# Variants of a nanobody against ribosomal protein bS6

The target is small ribosomal subunit protein bS6 from Trichormus variabilis.

Target sequence: MSTVYETLYILRPDLTDEQVELAIAKYQNLLQEQGATDIEVQNRGKRRLAYEIKKQRDGFYVQFNYNAPGKAIAILERAMRLSEEVIRYLTVKQEVTKEKEDKVAVTA

Starting nanobody, numbered sequentially along the chain: EVQLVESGGGVVQPGGSLRLSCAASGFTIDNSSMYWYRQAAGIERELIASISYGDNIEYVDSVKGRFTISRDNSENTMYLQMNSLRAEDTGLYYCAAFRRLSRYGPVTRYRFYWGQGTLVTVSS

Predicted starting complex, target first:
């Protein structure tokens, strides 16, 4: 029924912080409309680290972790593919666990 | 507990005005980005106005010049002033907040919260 996913995407480096937040809100709302739950968002910021030596794309790196039905992924990725602001995206299916780590942390 | 509670919806004639409020509790809105969404029957929810934590404001074209988003940090409340209302503005209006949870260098973690909605009906 629902599966745990992680989507990492890169937004154009020329966006303002406000434009980045608007993009995040747009995709979060899209996922929620498609039945996603437990959406956690990390805005990882603009990748400018001086000690990174491998070829990287400049841009704002954003990570979503969420539960969703599989159809939500196709809809999200189509929206990102058609957008002007997303230059790259990747969704990875995760192990089927609904934050059992949080339950363990609470009982510790 | 975080809550967003909308109020101010009602029935109004075309050309009329309403002011919606979104009262926040469990966090302070002064460091959050806040949003108004609307949902007409049978249509997916749409973003109509936003105000960033830096007070940058954006609107969709269909409401520009008619709607004004604002916030009062001392009241922990966001507003939507709706003027020159049209039948097409009928719908359920939601506020939403992009609450910052933590920040370490360039990394910011967020959670997005929704209100329950307030109904606006524009009919003659």
């Amino acid at each position: 029924m629902s599966t745990v996913y992680e989507t990492l995407y890169i937004l154009r480096p020329d966006l303002t912080d406000e434009q980045v937040e608007l993009a995040i809100a747009k995709y979060q709302n899209l996922l929620q409309e498609q039945g996603a739950t437990d959406i956690e968002v990390q805005n990882r910021g603009k990748r400018r680290l001086a000690y990174e030596i491998k070829k990287q794309r400049d841009g704002f790196y954003v990570q979503f972790n969420y539960n969703a039905p599989g159809k939500a992924i196709a809809i999200l990725e189509r929206a990102m593919r058609l957008s002007e602001e997303v230059i790259r995206y990747l969704t990875v299916k995760q192990e089927v666990t609904k934050e059992k780590e949080d339950k363990v942390a609470v009982t510790a | 507990e975080v809550q967003l509670v909308e109020s101010g919806g009602g029935v109004v004639q075309p050309g009329g005005s309403l002011r919606l409020s979104c009262a926040a509790s469990g966090f302070t809105i002064d460091n959050s980005s806040m949003y108004w969404y609307r949902q007409a029957a049978g249509i997916e929810r749409e973003l109509i106005a936003s105000i960033s934590y830096g007070d940058n404001i954006e609107y969709v074209d269909s409401v520009k010049g008619r709607f004004t988003i604002s916030r009062d940090n001392s009241e922990n409340t966001m507003y939507l002033q709706m003027n020159s209302l049209r039948a097409e503005d009928t719908g359920l209006y939601y506020c939403a907040a992009f609450r910052r949870l933590s920040r370490y260098g360039p990394v910011t973690r967020y959670r997005f919260y929704w209100g329950q909605g307030t109904l606006v009906t524009v009919s003659s």

Every structure and binding effect described here comes from computation rather than measurement.

1. The double change E58D/Y110F is expected to reduce affinity sharply relative to the starting nanobody, which serves as the first template. In that template, binder Glu58 rests against target Leu22, while binder Tyr110 hydrogen-bonds to target Glu21, pairs with the backbone of Val41 and lies against Val41 and Asn43. The variant cannot be placed reliably on the target, and neither change can be singled out as the cause. Both are dropped.

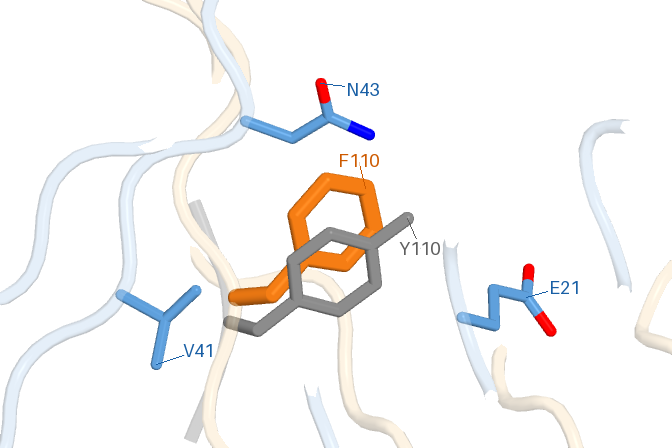
Y110F near target Glu21, Val41 and Asn43, with the old side chain in gray, the new one in orange and target residues in blue. Throughout, dashed lines are the polar contacts of just the one model drawn; the text counts only contacts that most of the models share.

2. G54K, in CDR2, is computed to be favorable. The glycine has no steady contact with the target, and the lysine only grazes target Glu18, although a positive charge near this acidic helix residue may help. Elsewhere, binder Arg45 and Trp114 gain hydrogen bonds to target Gln32 and Gln28, respectively. This design becomes the template.

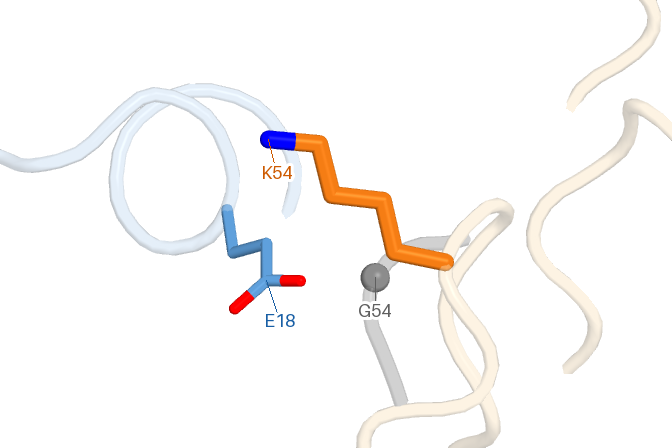
G54K shown with target Glu18.

3. With S52E, also in CDR2, affinity is expected to fall steeply. Binder Ser52 sits against target Glu18 and hydrogen-bonds to it, whereas the glutamate variant has no dependable bound arrangement. A longer, negatively charged side chain probably crowds Glu18 and repels its carboxylate. The template keeps its serine.

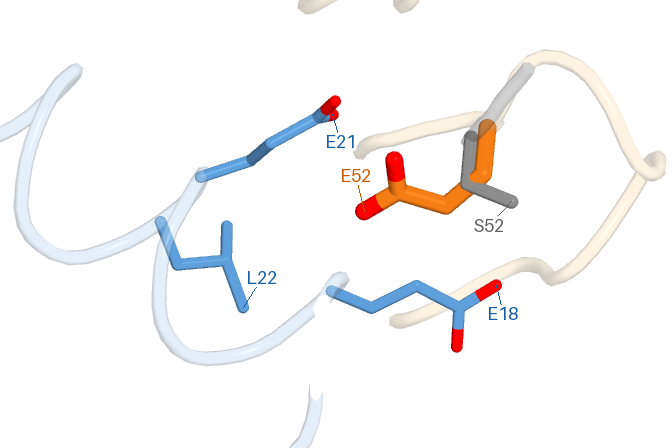
S52E laid onto the template's pose, with target Glu18, Glu21 and Leu22.

4. The CDR2 change N56R is computed to be roughly neutral. Binder Asn56 both touches and hydrogen-bonds to target Glu18; arginine keeps the contact without the bond. Binder Arg111 meanwhile gains a hydrogen bond to the backbone of target Ile39, which may offset the loss. The change is not carried forward.

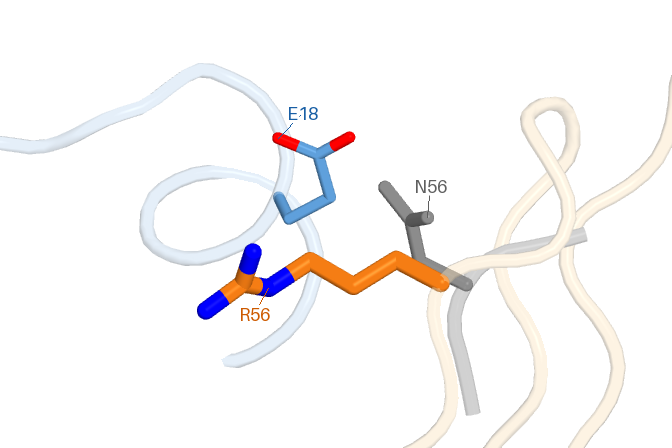
N56R beside target Glu18.

5. Made together in CDR3, P106T/F112L is computed to be unfavorable. Binder Pro106 only brushes target Asn43, Arg44 and Gly45, and threonine adds a hydrogen bond to the Arg44 backbone. Binder Leu112, like the phenylalanine, lies against target Ala25 and Gln28, and adds a backbone hydrogen bond to Gln28. Binder Phe98 also reaches Ala25. However, the binder's framework loses the packing of Tyr37 on target Asn29 and both hydrogen bonds gained in design 2. Those losses may outweigh the gains, and the template stands.

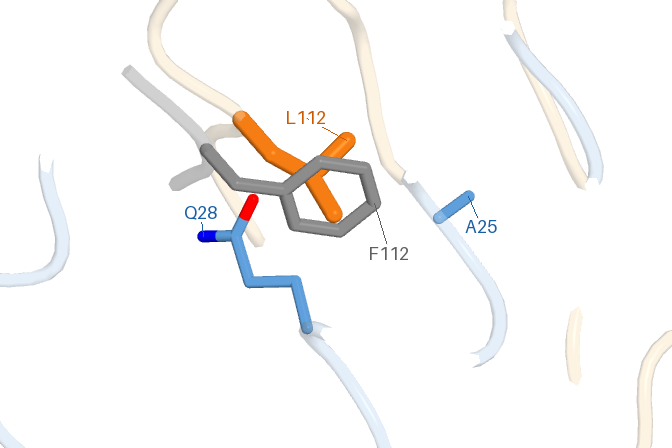
F112L with target Ala25 and Gln28.

6. The CDR3 pair F98G/P106T is expected to enhance affinity. Glycine gives up the packing of binder Phe98 against target Glu21 and Ile24, while Thr106 again bonds to the backbone of target Arg44. Binder Phe112 now reaches target Ile24 and Val41, perhaps using the vacated space, and binder Arg111 forms a salt bridge with target Glu40. Binder Ser33, Ser52 and Tyr53 lose some contact with target Glu18 and Glu21. The benefit cannot be assigned to either change alone, and both enter the template.

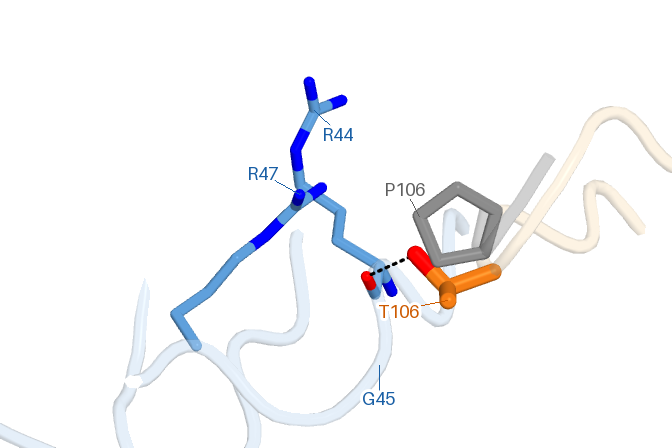
P106T near target Arg44, Gly45 and Arg47.

7. R109L is expected to reduce affinity. Binder Arg109 lies against Gln42 on a target strand, whereas leucine only skims Val41 and Gln42. The shorter, branched side chain seems less able to cover this polar surface, and losing the positive charge may also matter. Arginine is retained.

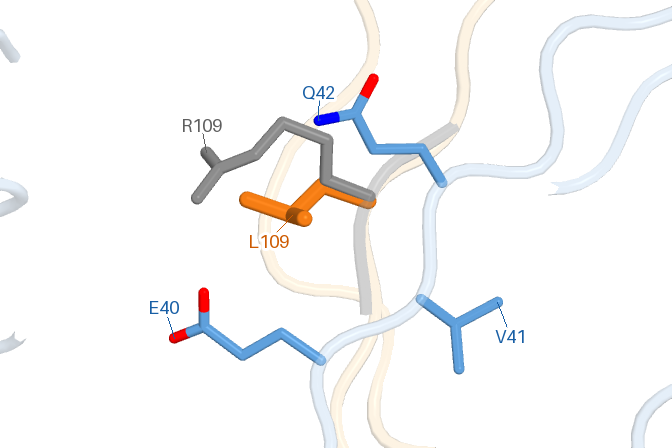
R109L alongside target Glu40, Val41 and Gln42.

8. At the neighboring CDR3 position, Y110L is computed to be favorable. Leucine lacks the tyrosine's hydrogen bond to target Glu21, but preserves the packing and backbone pairing with target Val41 and adds contact with Ile24. An aliphatic side chain plausibly suits this nonpolar patch between helix and strand. Binder Ser33 and Tyr53 regain their contacts with Glu21, although the salt bridge from binder Arg111 to target Glu40 is lost. This design is the new template.

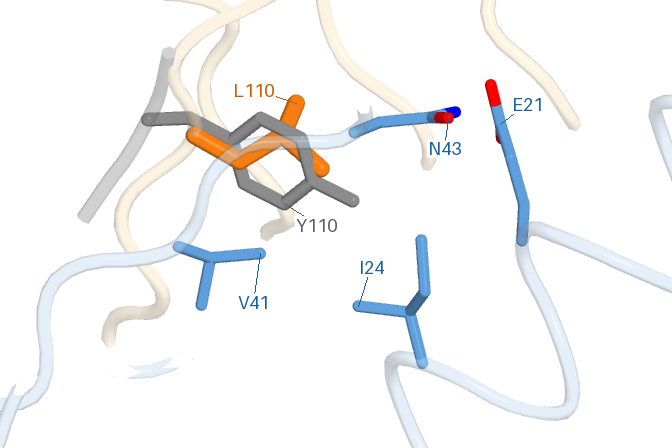
Y110L among target Glu21, Ile24, Val41 and Asn43.

9. Y53R/L110Y, which alters CDR2 and restores the CDR3 tyrosine, is computed to be unfavorable. Binder Tyr53 rests on target Glu21, but arginine finds no lasting partner despite its complementary charge. Binder Tyr110 recovers its bond to Glu21 and touches target Asn43, yet gives up Ile24. The result agrees with design 8, though the share due to Y53R is unknown. Neither change is kept.

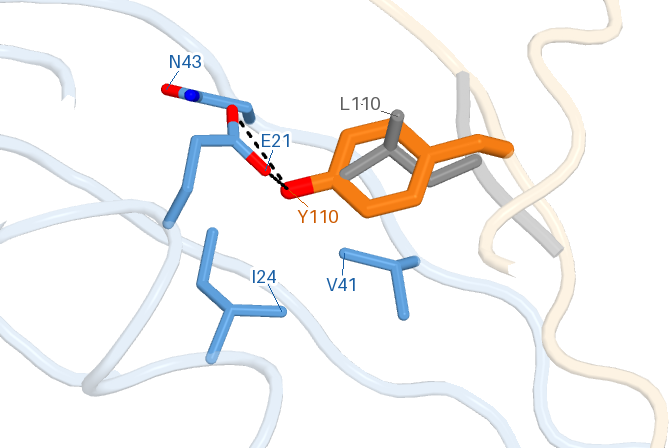
L110Y with target Glu21, Ile24, Val41 and Asn43.

10. A large reduction in affinity is expected from R111L. Binder Arg111 makes only glancing contact with Asp38 and Ile39 in a target loop, and leucine still grazes Ile39, so the contacts do not explain the size of the effect. One possibility is lost attraction to the target's acidic Asp38 and Glu40. The template is unchanged.

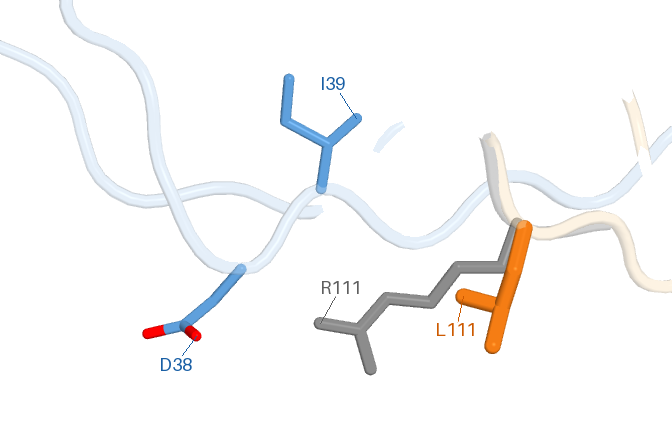
R111L near target Asp38 and Ile39.

11. On its own, F112L is computed to be strongly unfavorable. The ring of binder Phe112 spans target Ile24, Ala25, Gln28 and Val41, and with leucine no credible complex emerges. The smaller side chain probably cannot fill this site. The penalty is milder in design 5, perhaps because binder Phe98 is still present there to cover part of the surface. Phe112 stays.

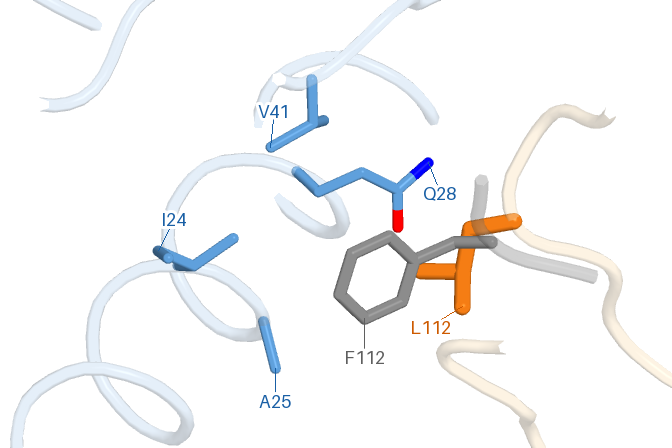
F112L laid onto the template's pose, with target Ile24, Ala25, Gln28 and Val41.

12. Repeated on the current template, N56R is expected to leave affinity about the same. This time the arginine forms a salt bridge with target Glu18 in place of the asparagine's hydrogen bond, but binder Ser52 loses its own bond to that glutamate. The exchange appears to balance out, and Asn56 is kept.

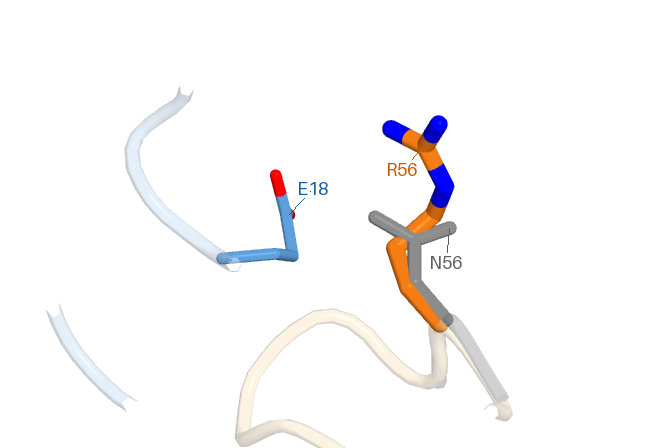
N56R shown with target Glu18.

13. N56S is computed to make little difference. Serine still lies against target Glu18 but does not hydrogen-bond to it. Taken with the arginine variants, this suggests that the bond from binder Asn56 contributes little, as is common for polar contacts that compete with water. The template remains as it is.

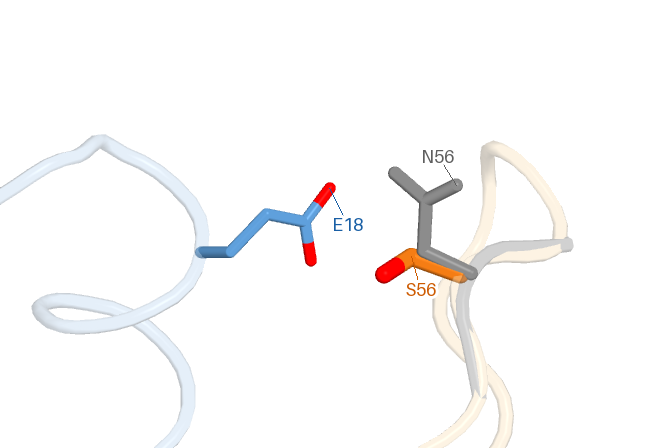
N56S beside target Glu18, with the template laid onto the variant's pose.

14. For R111Q, the computed effect is unfavorable. Glutamine makes a hydrogen bond to the backbone of target Ile39, where arginine has only light contact with the loop. Both uncharged replacements thus fare worse than binder Arg111, the polar one less severely, which supports the inference that charge matters here. The change is discarded.

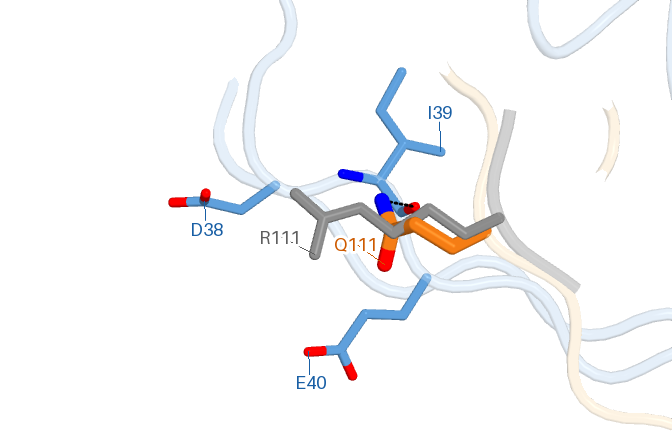
R111Q near target Asp38, Ile39 and Glu40.

15. The combination Y53G/T106Y is expected to reduce affinity greatly. In the template, binder Tyr53 leans on target Glu21, and binder Thr106 hydrogen-bonds to target Arg47 and the Arg44 backbone. The variant's position on the target is too uncertain to give contacts. Glycine removes a packing surface and may loosen CDR2, while tyrosine may be too bulky for the threonine's site, but these effects cannot be separated. Neither change is adopted.

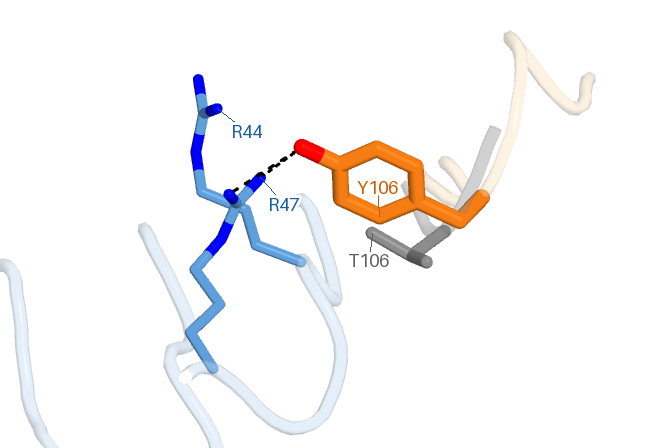
T106Y with target Arg44 and Arg47.

16. L110I is computed to be essentially neutral. Isoleucine keeps the packing and backbone pairing with target Val41 but not the leucine's contact with Ile24, so that contact alone is unlikely to explain leucine's advantage over tyrosine. Elsewhere, target Glu33 trades a salt bridge with binder Arg45 for a hydrogen bond with binder Gln39, and binder Ser52 loses its bond to target Glu18. Leucine stays.

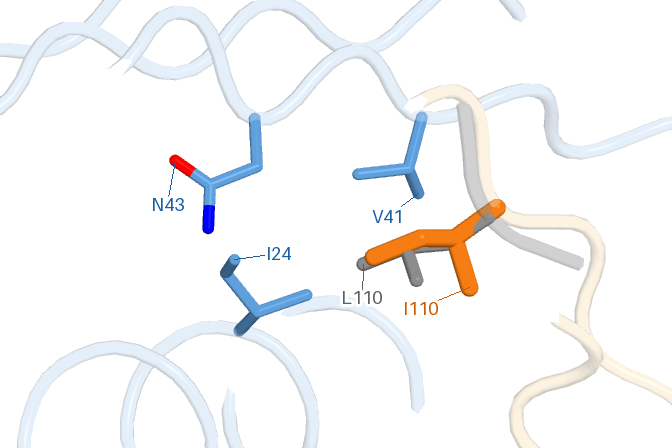
L110I among target Ile24, Val41 and Asn43.

The best design overall is design 8, which carries G54K/F98G/P106T/Y110L. Its interface is modelled with confidence, and its predicted binding is far more favorable than that of the starting nanobody.

Final sequence: EVQLVESGGGVVQPGGSLRLSCAASGFTIDNSSMYWYRQAAGIERELIASISYKDNIEYVDSVKGRFTISRDNSENTMYLQMNSLRAEDTGLYYCAAGRRLSRYGTVTRLRFYWGQGTLVTVSS

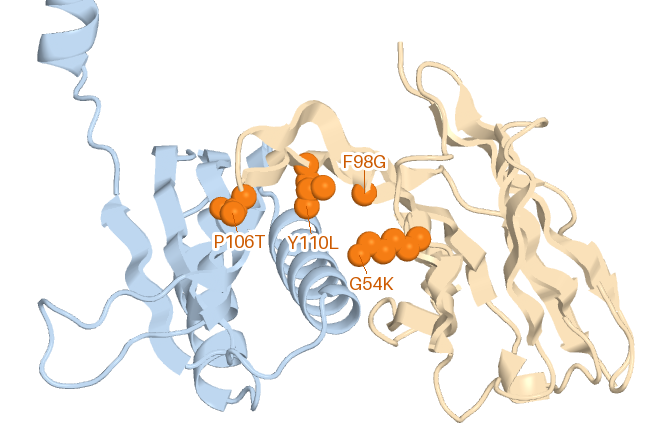
The whole final complex, with the target in pale blue, the binder in pale orange and side chains that differ from the start as orange spheres.

The predictions favor a binder whose CDR3 pairs with a target strand and covers the nonpolar patch beside it. The backbones of binder Thr108 and Leu110 bond to those of target Asn43 and Val41. Leucine or isoleucine suits binder position 110, and phenylalanine at 112 bridges target Ile24, Ala25, Gln28 and Val41. Glycine at binder position 98 and a small, hydrogen-bonding threonine at 106 are favored as a pair. The framework also takes part, with binder Tyr37, Arg45 and Trp114 meeting the target helix from Gln28 to Glu33, though these positions are not varied.

Around the target's acidic Glu18 and Glu21, the preferred binder has a small polar Ser52, an aromatic Tyr53 and a positive Lys54, while position 56 accepts asparagine, serine or arginine. Arginine is also preferred at binder positions 109 and 111, even though the latter makes little direct contact. The predictions argue against glutamate at 52, leucine at 109 or 112, and uncharged replacements at 111, as well as the pairs E58D/Y110F and Y53G/T106Y. An added hydrogen bond or salt bridge is not enough by itself to raise expected affinity, and must be weighed against the charge, packing and neighboring bonds that the change gives up.